Student: What is the target, and what does the starting antibody look like?

Tutor: The target is a ubiquitin-like domain-containing protein from flowering plants (Mesangiospermae), possibly just one domain of it. The binder is an antibody Fv, numbered sequentially along each chain.

Target: MKVTVVSRSGRELVKGGLELNDSASVADLQEAIYKRTKKFYPSRQRLTLPLPPGSKDRPIVLNYKKSLKDYCDGNSDNITVVFKDLGPQVSYARFFSGSTWVL

Starting design: VH: QVQLQQSGPGLVKPSQTLSLTCGISGDSVTNEISAWNWLRQSPSRGLEWLGRTYFRSSWENDYAVSMKSRITINPDTSRNQFSLQLNSVTPEDTAVYYCARKRRRYSPYGVFLFDVWGRGTLVTVSS VL: QSVLTQPPSASGTPGQRVTISCSGSSSNIGDYYVNWYQQVPGKPPKLLIYYNKKRLSGVSDRFSGSKSGTSASLAISGLQSEDEADYYCEAYDDSLDAYVFGGGTKLTVL

In silico complex, binder last:
Amino acid sequence: MKVTVVSRSGRELVKGGLELNDSASVADLQEAIYKRTKKFYPSRQRLTLPLPPGSKDRPIVLNYKKSLKDYCDGNSDNITVVFKDLGPQVSYARFFSGSTWVL
Amino acid sequence: QVQLQQSGPGLVKPSQTLSLTCGISGDSVTNEISAWNWLRQSPSRGLEWLGRTYFRSSWENDYAVSMKSRITINPDTSRNQFSLQLNSVTPEDTAVYYCARKRRRYSPYGVFLFDVWGRGTLVTVSS
Amino acid sequence: QSVLTQPPSASGTPGQRVTISCSGSSSNIGDYYVNWYQQVPGKPPKLLIYYNKKRLSGVSDRFSGSKSGTSASLAISGLQSEDEADYYCEAYDDSLDAYVFGGGTKLTVL
């Protein structure tokens, strides 16, 4: 599956996107982003599904325990995610203990 | 194929609580890309959105301002359903009540659409 | 009274073009996208148009939507007898914290 990763401004964070296994988890995506950027380790990442302009729906924040396919509409060979940098994390290990990601 | 199955009494006395249930098949009430809504329709008031429940890491509820003081919508994950309770009903609450799914569709810029509706339940409020 | 104002009825003959208006305010249509529904008597509403002008898959290209300012419009070209139904516009409203619907337009095909 191909994953397009964009900032809130719409710019690609990872040029050309990422190729992941069809069974890949959100955690696998977070690791791939880290490997490509060398900067944004998983706990720095807030990943959401894109919303159209003028939407009042709350953003869907991707859960690191779930498959990427859980966020697809069942017929996607591509997914786009919006990235936000949460900045350096003082308690990096605590965020990997299953705590809810910061919004 | 997703279906919504409504149940509940069709007659309620004034000042009592209206209670309806919507069963879900082909989807999960905990699906993070879906939201579970109640609406109603009457000849005098037309279509009205009442509120919704949905799961985004935790359960969230949104209610129409006009309904907030009287309405409760609850999920039941063990039965894969969600309910409507409307307190202190009057004859003006007589309507056909619908449950509906609002789901994110059409990647990559998904929109939330009322794409599945229950068949409707006529609830009459009368002495 | 409905927050979104639609004409209560509209009519046309087969082959004609009919337009149904939906008038709102800055708290709804001005800031939020508009959806359109068709309702046949005895059935729940059926989504036709979303995001102002996008047709749902399987909806005829005879149906089109538009939005300008605080108003929206549904157009039906090449009118057919099966188009006879009620039509509703819908948008989110900030002041009511609710999705609001128009009063509906009963379309008659003569």

Every structure and outcome here is a model's computed prediction, not an assay measurement.

Student: How does the antibody sit?

Tutor: Mostly on the target's loop from L49 to V61. Heavy-chain R104, V111 and F112 pack on target L49, P52 and I60 respectively, while heavy-chain R52 forms a salt bridge with target D57. Heavy-chain E32 and I33 reach target Y71 in a helix. Light-chain Y32 and Y92 lie against target K56, and light-chain Y51 against P52.

Student: What happens with heavy-chain R105P and F112V?

Tutor: This variant is less likely to bind, by the model. In CDR-H3, F112 packs on target D57 and I60, while R105 only grazes D73. The variant has no reliable pose. Valine may fill too little space, or proline may distort the loop, but the two substitutions cannot be separated.

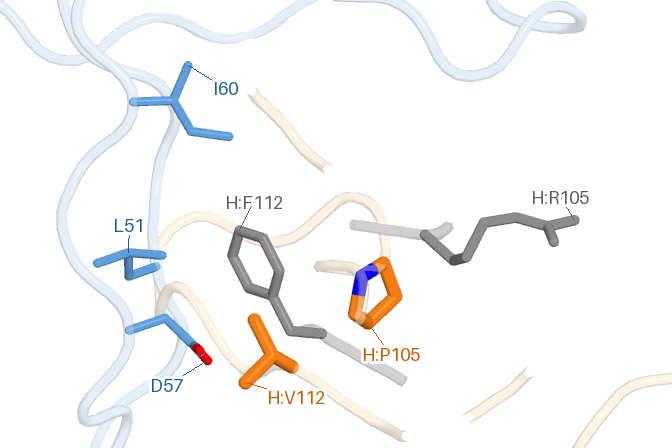
Heavy-chain R105P and F112V laid onto the earlier pose near target L51, D57 and I60, with old side chains gray, new ones orange and target residues blue. Each close-up shows one of several predicted models, with close polar atoms joined by dashes; the text follows the consensus of the predictions, so the two can differ.

Student: And heavy-chain G110N?

Tutor: The model rates it less likely to bind than the starting design. This CDR-H3 glycine skims target P50, L51 and P52, and with asparagine the placement becomes uncertain. There may be little room for a side chain, or the loop may need glycine's flexibility.

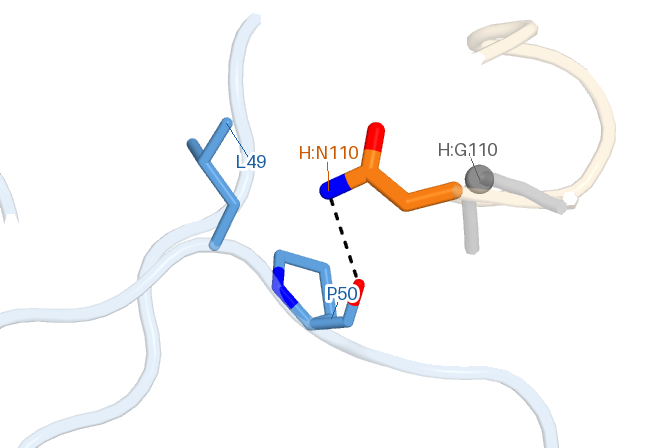
Heavy-chain G110N with target L49 and P50.

Student: What about heavy-chain R56H with light-chain Y92D?

Tutor: Binding is predicted to be less likely. Heavy-chain R56 rests on target I60 and light-chain Y92 on target K56. Aspartate might seem a natural partner for lysine, but both replacements are shorter and could give up packing. With no dependable pose and two changes, the cause stays open.

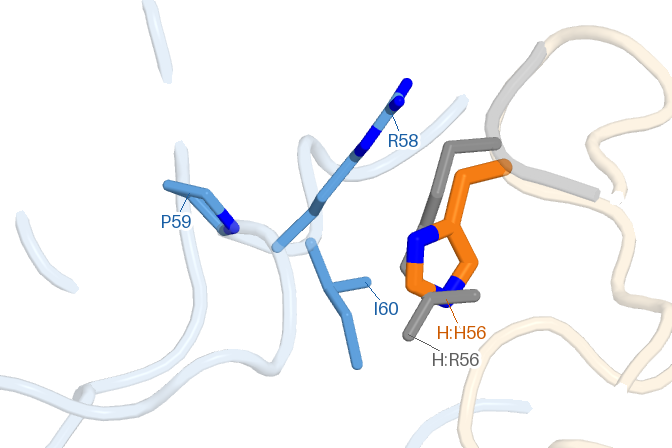
Heavy-chain R56H with target R58, P59 and I60.

Student: How do heavy-chain I33L and G110S fare?

Tutor: They make binding less likely, by the model, so the starting design remains the best design so far. I33 in CDR-H1 packs on target I60 and Y71. Leucine moves its branch point, and serine adds a side chain beside the target's loop. Either could disturb the fit, and no trustworthy pose emerges.

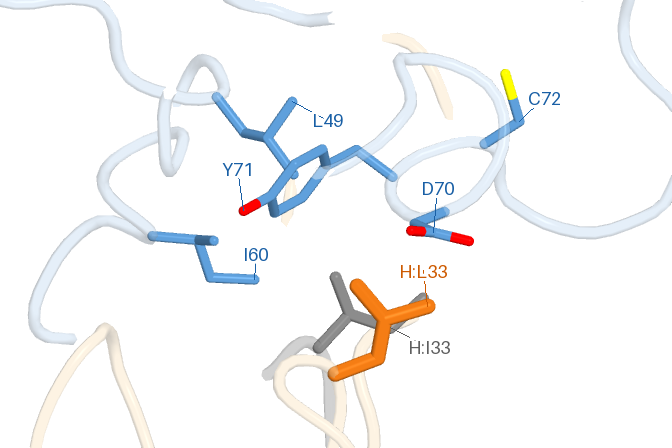
Heavy-chain I33L with target L49, I60, D70, Y71 and C72.

Student: What do heavy-chain N31R and E32P do?

Tutor: This variant is more likely to bind, by the model, and both substitutions carry forward. N31 has no stable contact, whereas arginine hydrogen-bonds to the backbone of target D70 and C72. Proline trades E32's hydrogen bond to target Y71 for packing on D70 and Y71.

Heavy-chain R103 also gains a hydrogen bond to the target's D73 backbone, though contacts from heavy-chain I33 to I60 and light-chain Y99 to D57 drop out. Arginine suits the exposed carbonyls at a helix end, and removing glutamate may ease repulsion from target D70, but the credit belongs to the pair.

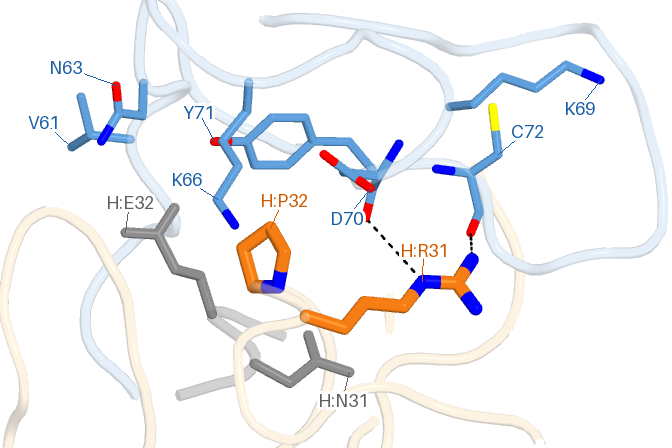
Heavy-chain N31R and E32P with target V61, N63, K66, K69, D70, Y71 and C72.

Student: What about heavy-chain G110L on that design?

Tutor: The prediction is that it is far less likely to bind. Glycine brushes target P50 and P52, and leucine leaves no clear pose. Polar and nonpolar replacements have now each lost on their own, which suggests a problem of space or backbone shape.

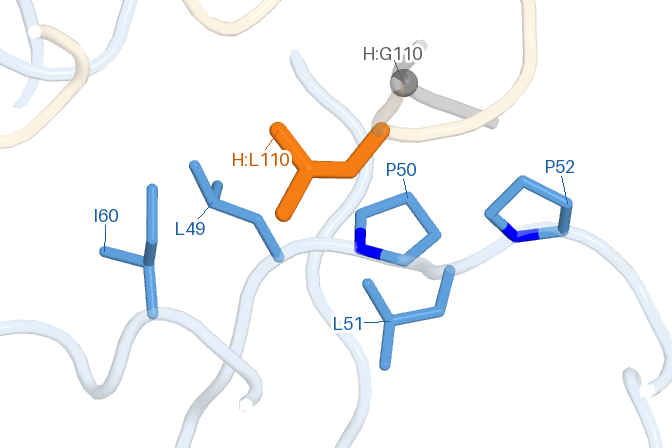
Heavy-chain G110L with target L49, P50, L51, P52 and I60.

Student: And heavy-chain T30Q?

Tutor: It is about as likely to bind, by the model, and is not kept. T30's backbone hydrogen-bonds to target K66, which glutamine only brushes. Heavy-chain I33 and V111 gain packing, while light-chain D94 loses a salt bridge to target K56. These shifts may simply cancel.

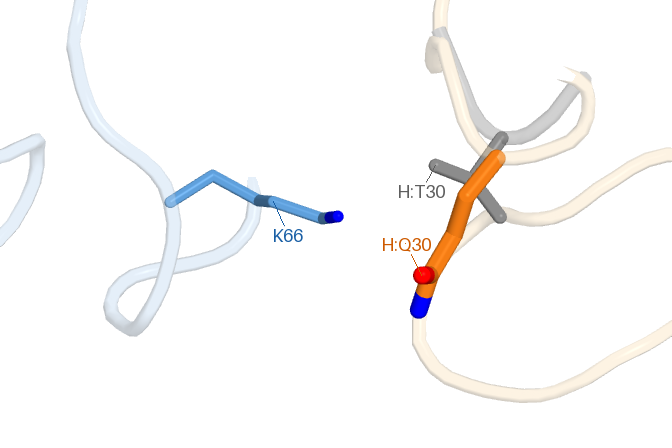
Heavy-chain T30Q with target K66.

Student: What does heavy-chain I33W do?

Tutor: It leaves the design much less likely to bind in the model. Isoleucine sits against target Y71, and with tryptophan the complex has no settled arrangement. The double ring is probably too bulky for that spot.

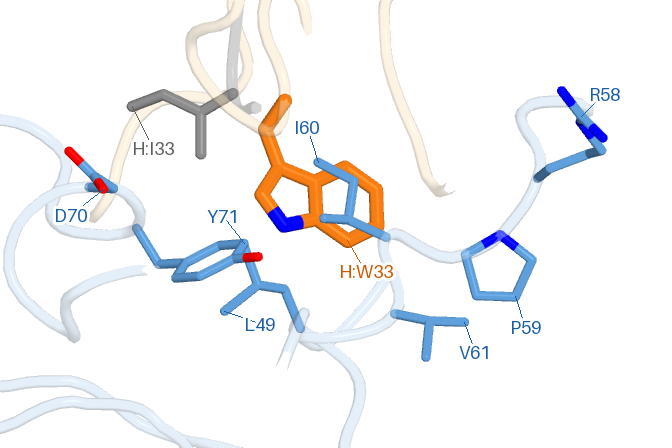
Heavy-chain I33W laid onto the earlier pose, with target L49, R58, P59, I60, V61, D70 and Y71.

Student: How about heavy-chain A35H?

Tutor: The model finds it far more likely to bind, and it becomes the best design so far. Alanine in this CDR-H1 position makes no lasting contact, and histidine just reaches target D57. Heavy-chain I33 regains target I60, but heavy-chain R56 leaves I60 and sits near the like charges of target R46 and R58. A hydrogen bond to target R58 and a salt bridge to K56 also go.

The contacts do not explain so large a gain. Histidine might support the neighboring binder loops.

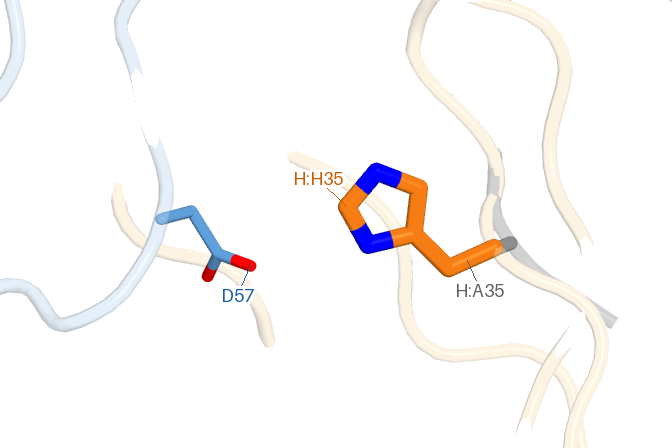
Heavy-chain A35H with target D57.

Student: What follows from heavy-chain S57D?

Tutor: A design less likely to bind, by the model. The CDR-H2 serine has no consistent contact, while aspartate packs on target V61. Putting a charge against a nonpolar side chain may cost more in lost hydration than the contact returns.

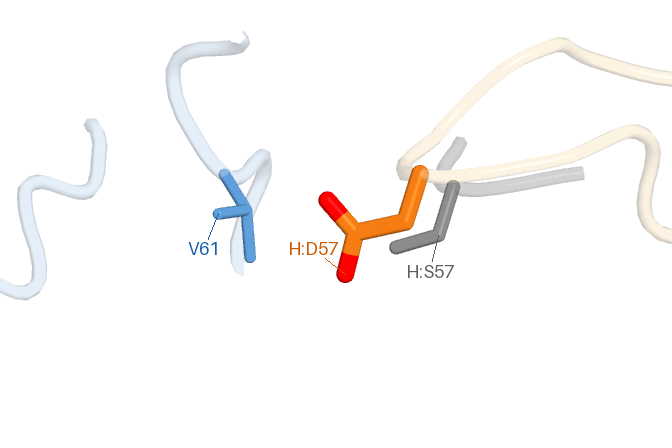
Heavy-chain S57D with target V61.

Student: And light-chain Y99W?

Tutor: Binding becomes more likely in the prediction, so tryptophan carries forward. In CDR-L3, tyrosine hydrogen-bonds to target D57, whereas tryptophan packs on both K56 and D57. A broad ring against lysine's long carbon chain appears to be worth more here than that hydrogen bond.

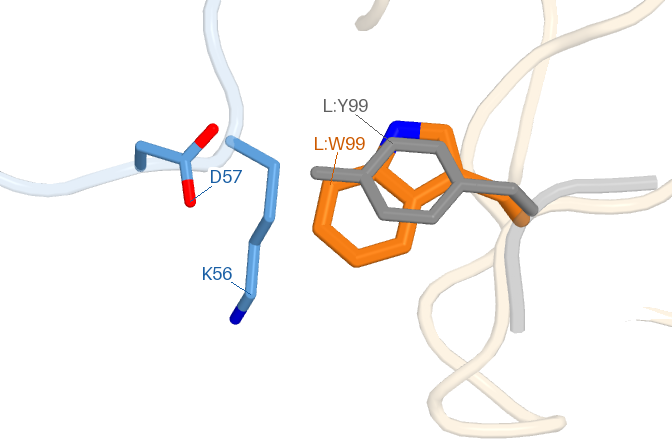
Light-chain Y99W with target K56 and D57.

Student: What about heavy-chain R31K with light-chain Y51L?

Tutor: Together they are far less likely to bind, by the model. Lysine packs on target D70 but lacks arginine's hydrogen bonds to the D70 and C72 backbone. In CDR-L2, Y51 packs on target P52 and hydrogen-bonds to the P53 backbone, and leucine keeps neither contact. Light-chain contacts with target G54 and S55 also vanish. Two parts of the interface suffer, and this variant alone cannot divide the blame.

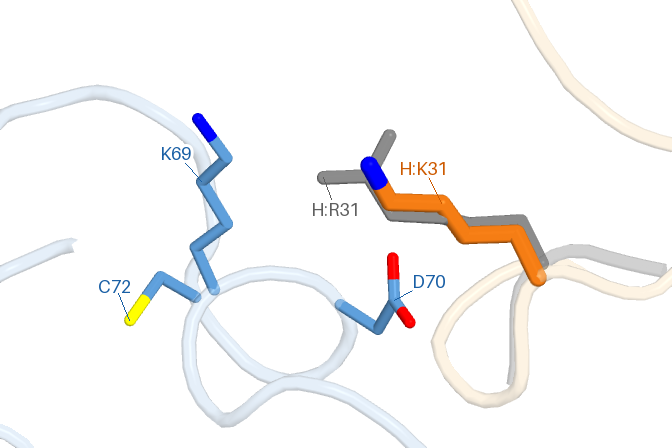
Heavy-chain R31K with target K69, D70 and C72.

Student: How does light-chain Y92R do?

Tutor: It is predicted to be much less likely to bind. The CDR-L3 tyrosine lies against target K56, while arginine holds no steady contact, plausibly because the positive charges repel. The salt bridge from heavy-chain R52 to target D57 is lost too.

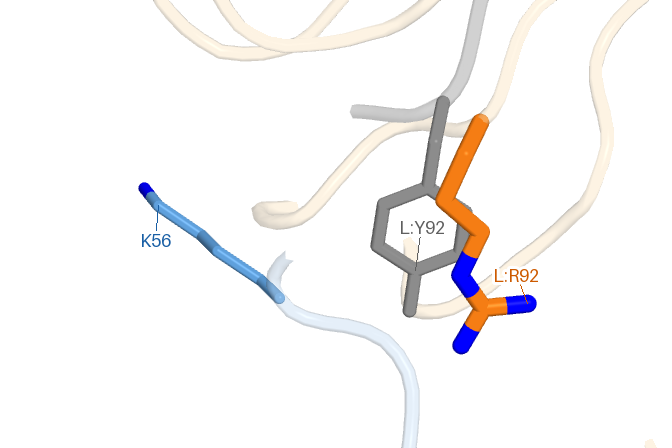
Light-chain Y92R with target K56.

Student: And heavy-chain R52N?

Tutor: By the model, binding is far less likely. Asparagine is short and neutral, so the salt bridge from CDR-H2 to target D57 disappears with nothing in its place. Heavy-chain F112 also comes off target L51 and D57, suggesting that the charge pair helps position the surrounding packing.

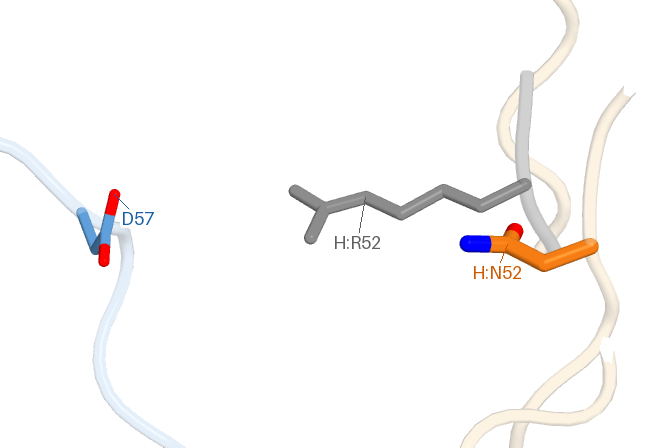
Heavy-chain R52N with target D57.

Student: What happens with heavy-chain I33Y?

Tutor: The model makes this variant much less likely to bind. Isoleucine packs on target I60 and Y71, but tyrosine keeps only I60. Next door, heavy-chain R31 loses both hydrogen bonds to the target's backbone and P32 loses target D70. As with tryptophan, the ring may be too large, pushing CDR-H1 off the helix.

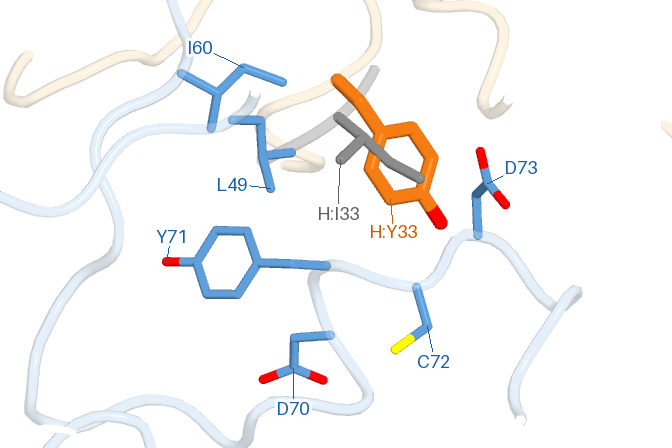
Heavy-chain I33Y with target L49, I60, D70, Y71, C72 and D73.

Student: What about light-chain Y32R?

Tutor: It comes out far less likely to bind in the prediction. The CDR-L1 tyrosine packs on target S55 and K56. Arginine keeps K56 and gains a salt bridge to target D57, but heavy-chain R52 loses its own bridge to D57, and heavy-chain R31 loses its bond to target D70. The new arginine seems to compete for a partner already in use.

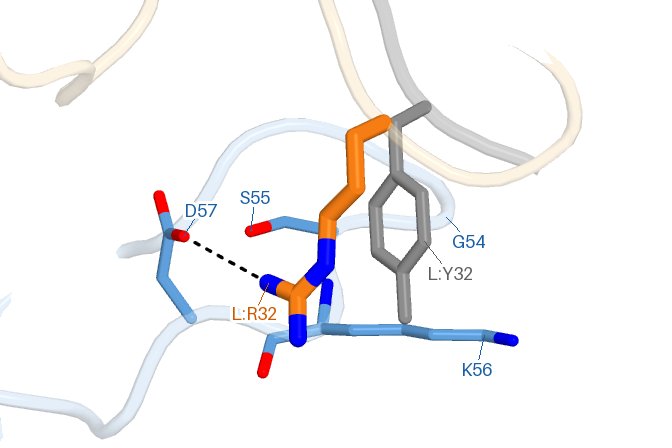
Light-chain Y32R with target G54, S55, K56 and D57.

Student: And light-chain Y51L by itself?

Tutor: That is less likely to bind than the best design so far, by the model. Leucine still packs on target P52 but has no hydroxyl to offer the P53 backbone. Light-chain Y33 picks up that hydrogen bond while losing its own to target G54. The drop is smaller than when heavy-chain R31K accompanies it, which suggests that lysine adds a cost of its own.

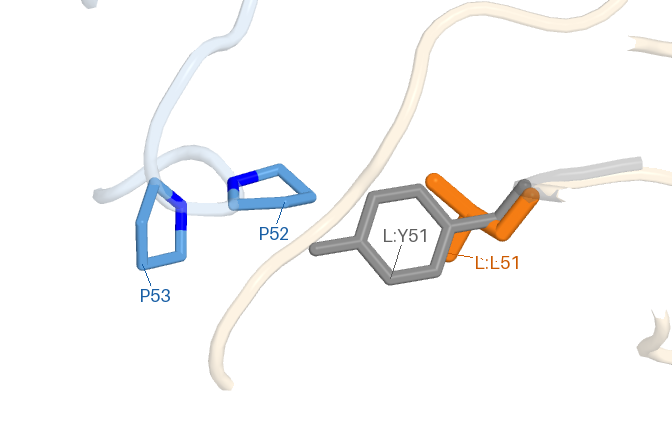
Light-chain Y51L with target P52 and P53.

Student: Which design is best overall?

Tutor: The one carrying heavy-chain N31R, E32P and A35H with light-chain Y99W. It is predicted to be far more likely to bind than the start, with a confidently modelled interface.

Final design: VH: QVQLQQSGPGLVKPSQTLSLTCGISGDSVTRPISHWNWLRQSPSRGLEWLGRTYFRSSWENDYAVSMKSRITINPDTSRNQFSLQLNSVTPEDTAVYYCARKRRRYSPYGVFLFDVWGRGTLVTVSS VL: QSVLTQPPSASGTPGQRVTISCSGSSSNIGDYYVNWYQQVPGKPPKLLIYYNKKRLSGVSDRFSGSKSGTSASLAISGLQSEDEADYYCEAYDDSLDAWVFGGGTKLTVL

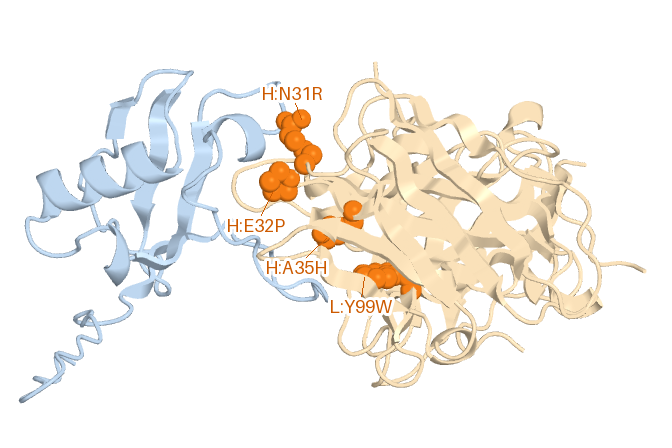
The whole final complex, with the target pale blue, the binder pale orange and side chains that differ from the start as orange spheres.

Student: So what does this target want from a binder?

Tutor: The predictions favor aromatic rings along the target's P52 to D57 stretch: tyrosines at light-chain 32, 51 and 92, and tryptophan at light-chain 99. Target D57 is best paired with arginine at heavy-chain 52, with histidine nearby at heavy-chain 35. Around target D70 to C72, they favor heavy-chain R31 and P32 together, followed by a compact isoleucine between target I60 and Y71. Heavy-chain R104, V111 and F112 cover the nonpolar residues of the target's loop, though none is tested alone, and heavy-chain 110 does best as glycine.

They argue against large rings at heavy-chain 33, aspartate against target V61, and arginine in place of the tyrosines flanking target K56, even when it makes a new salt bridge.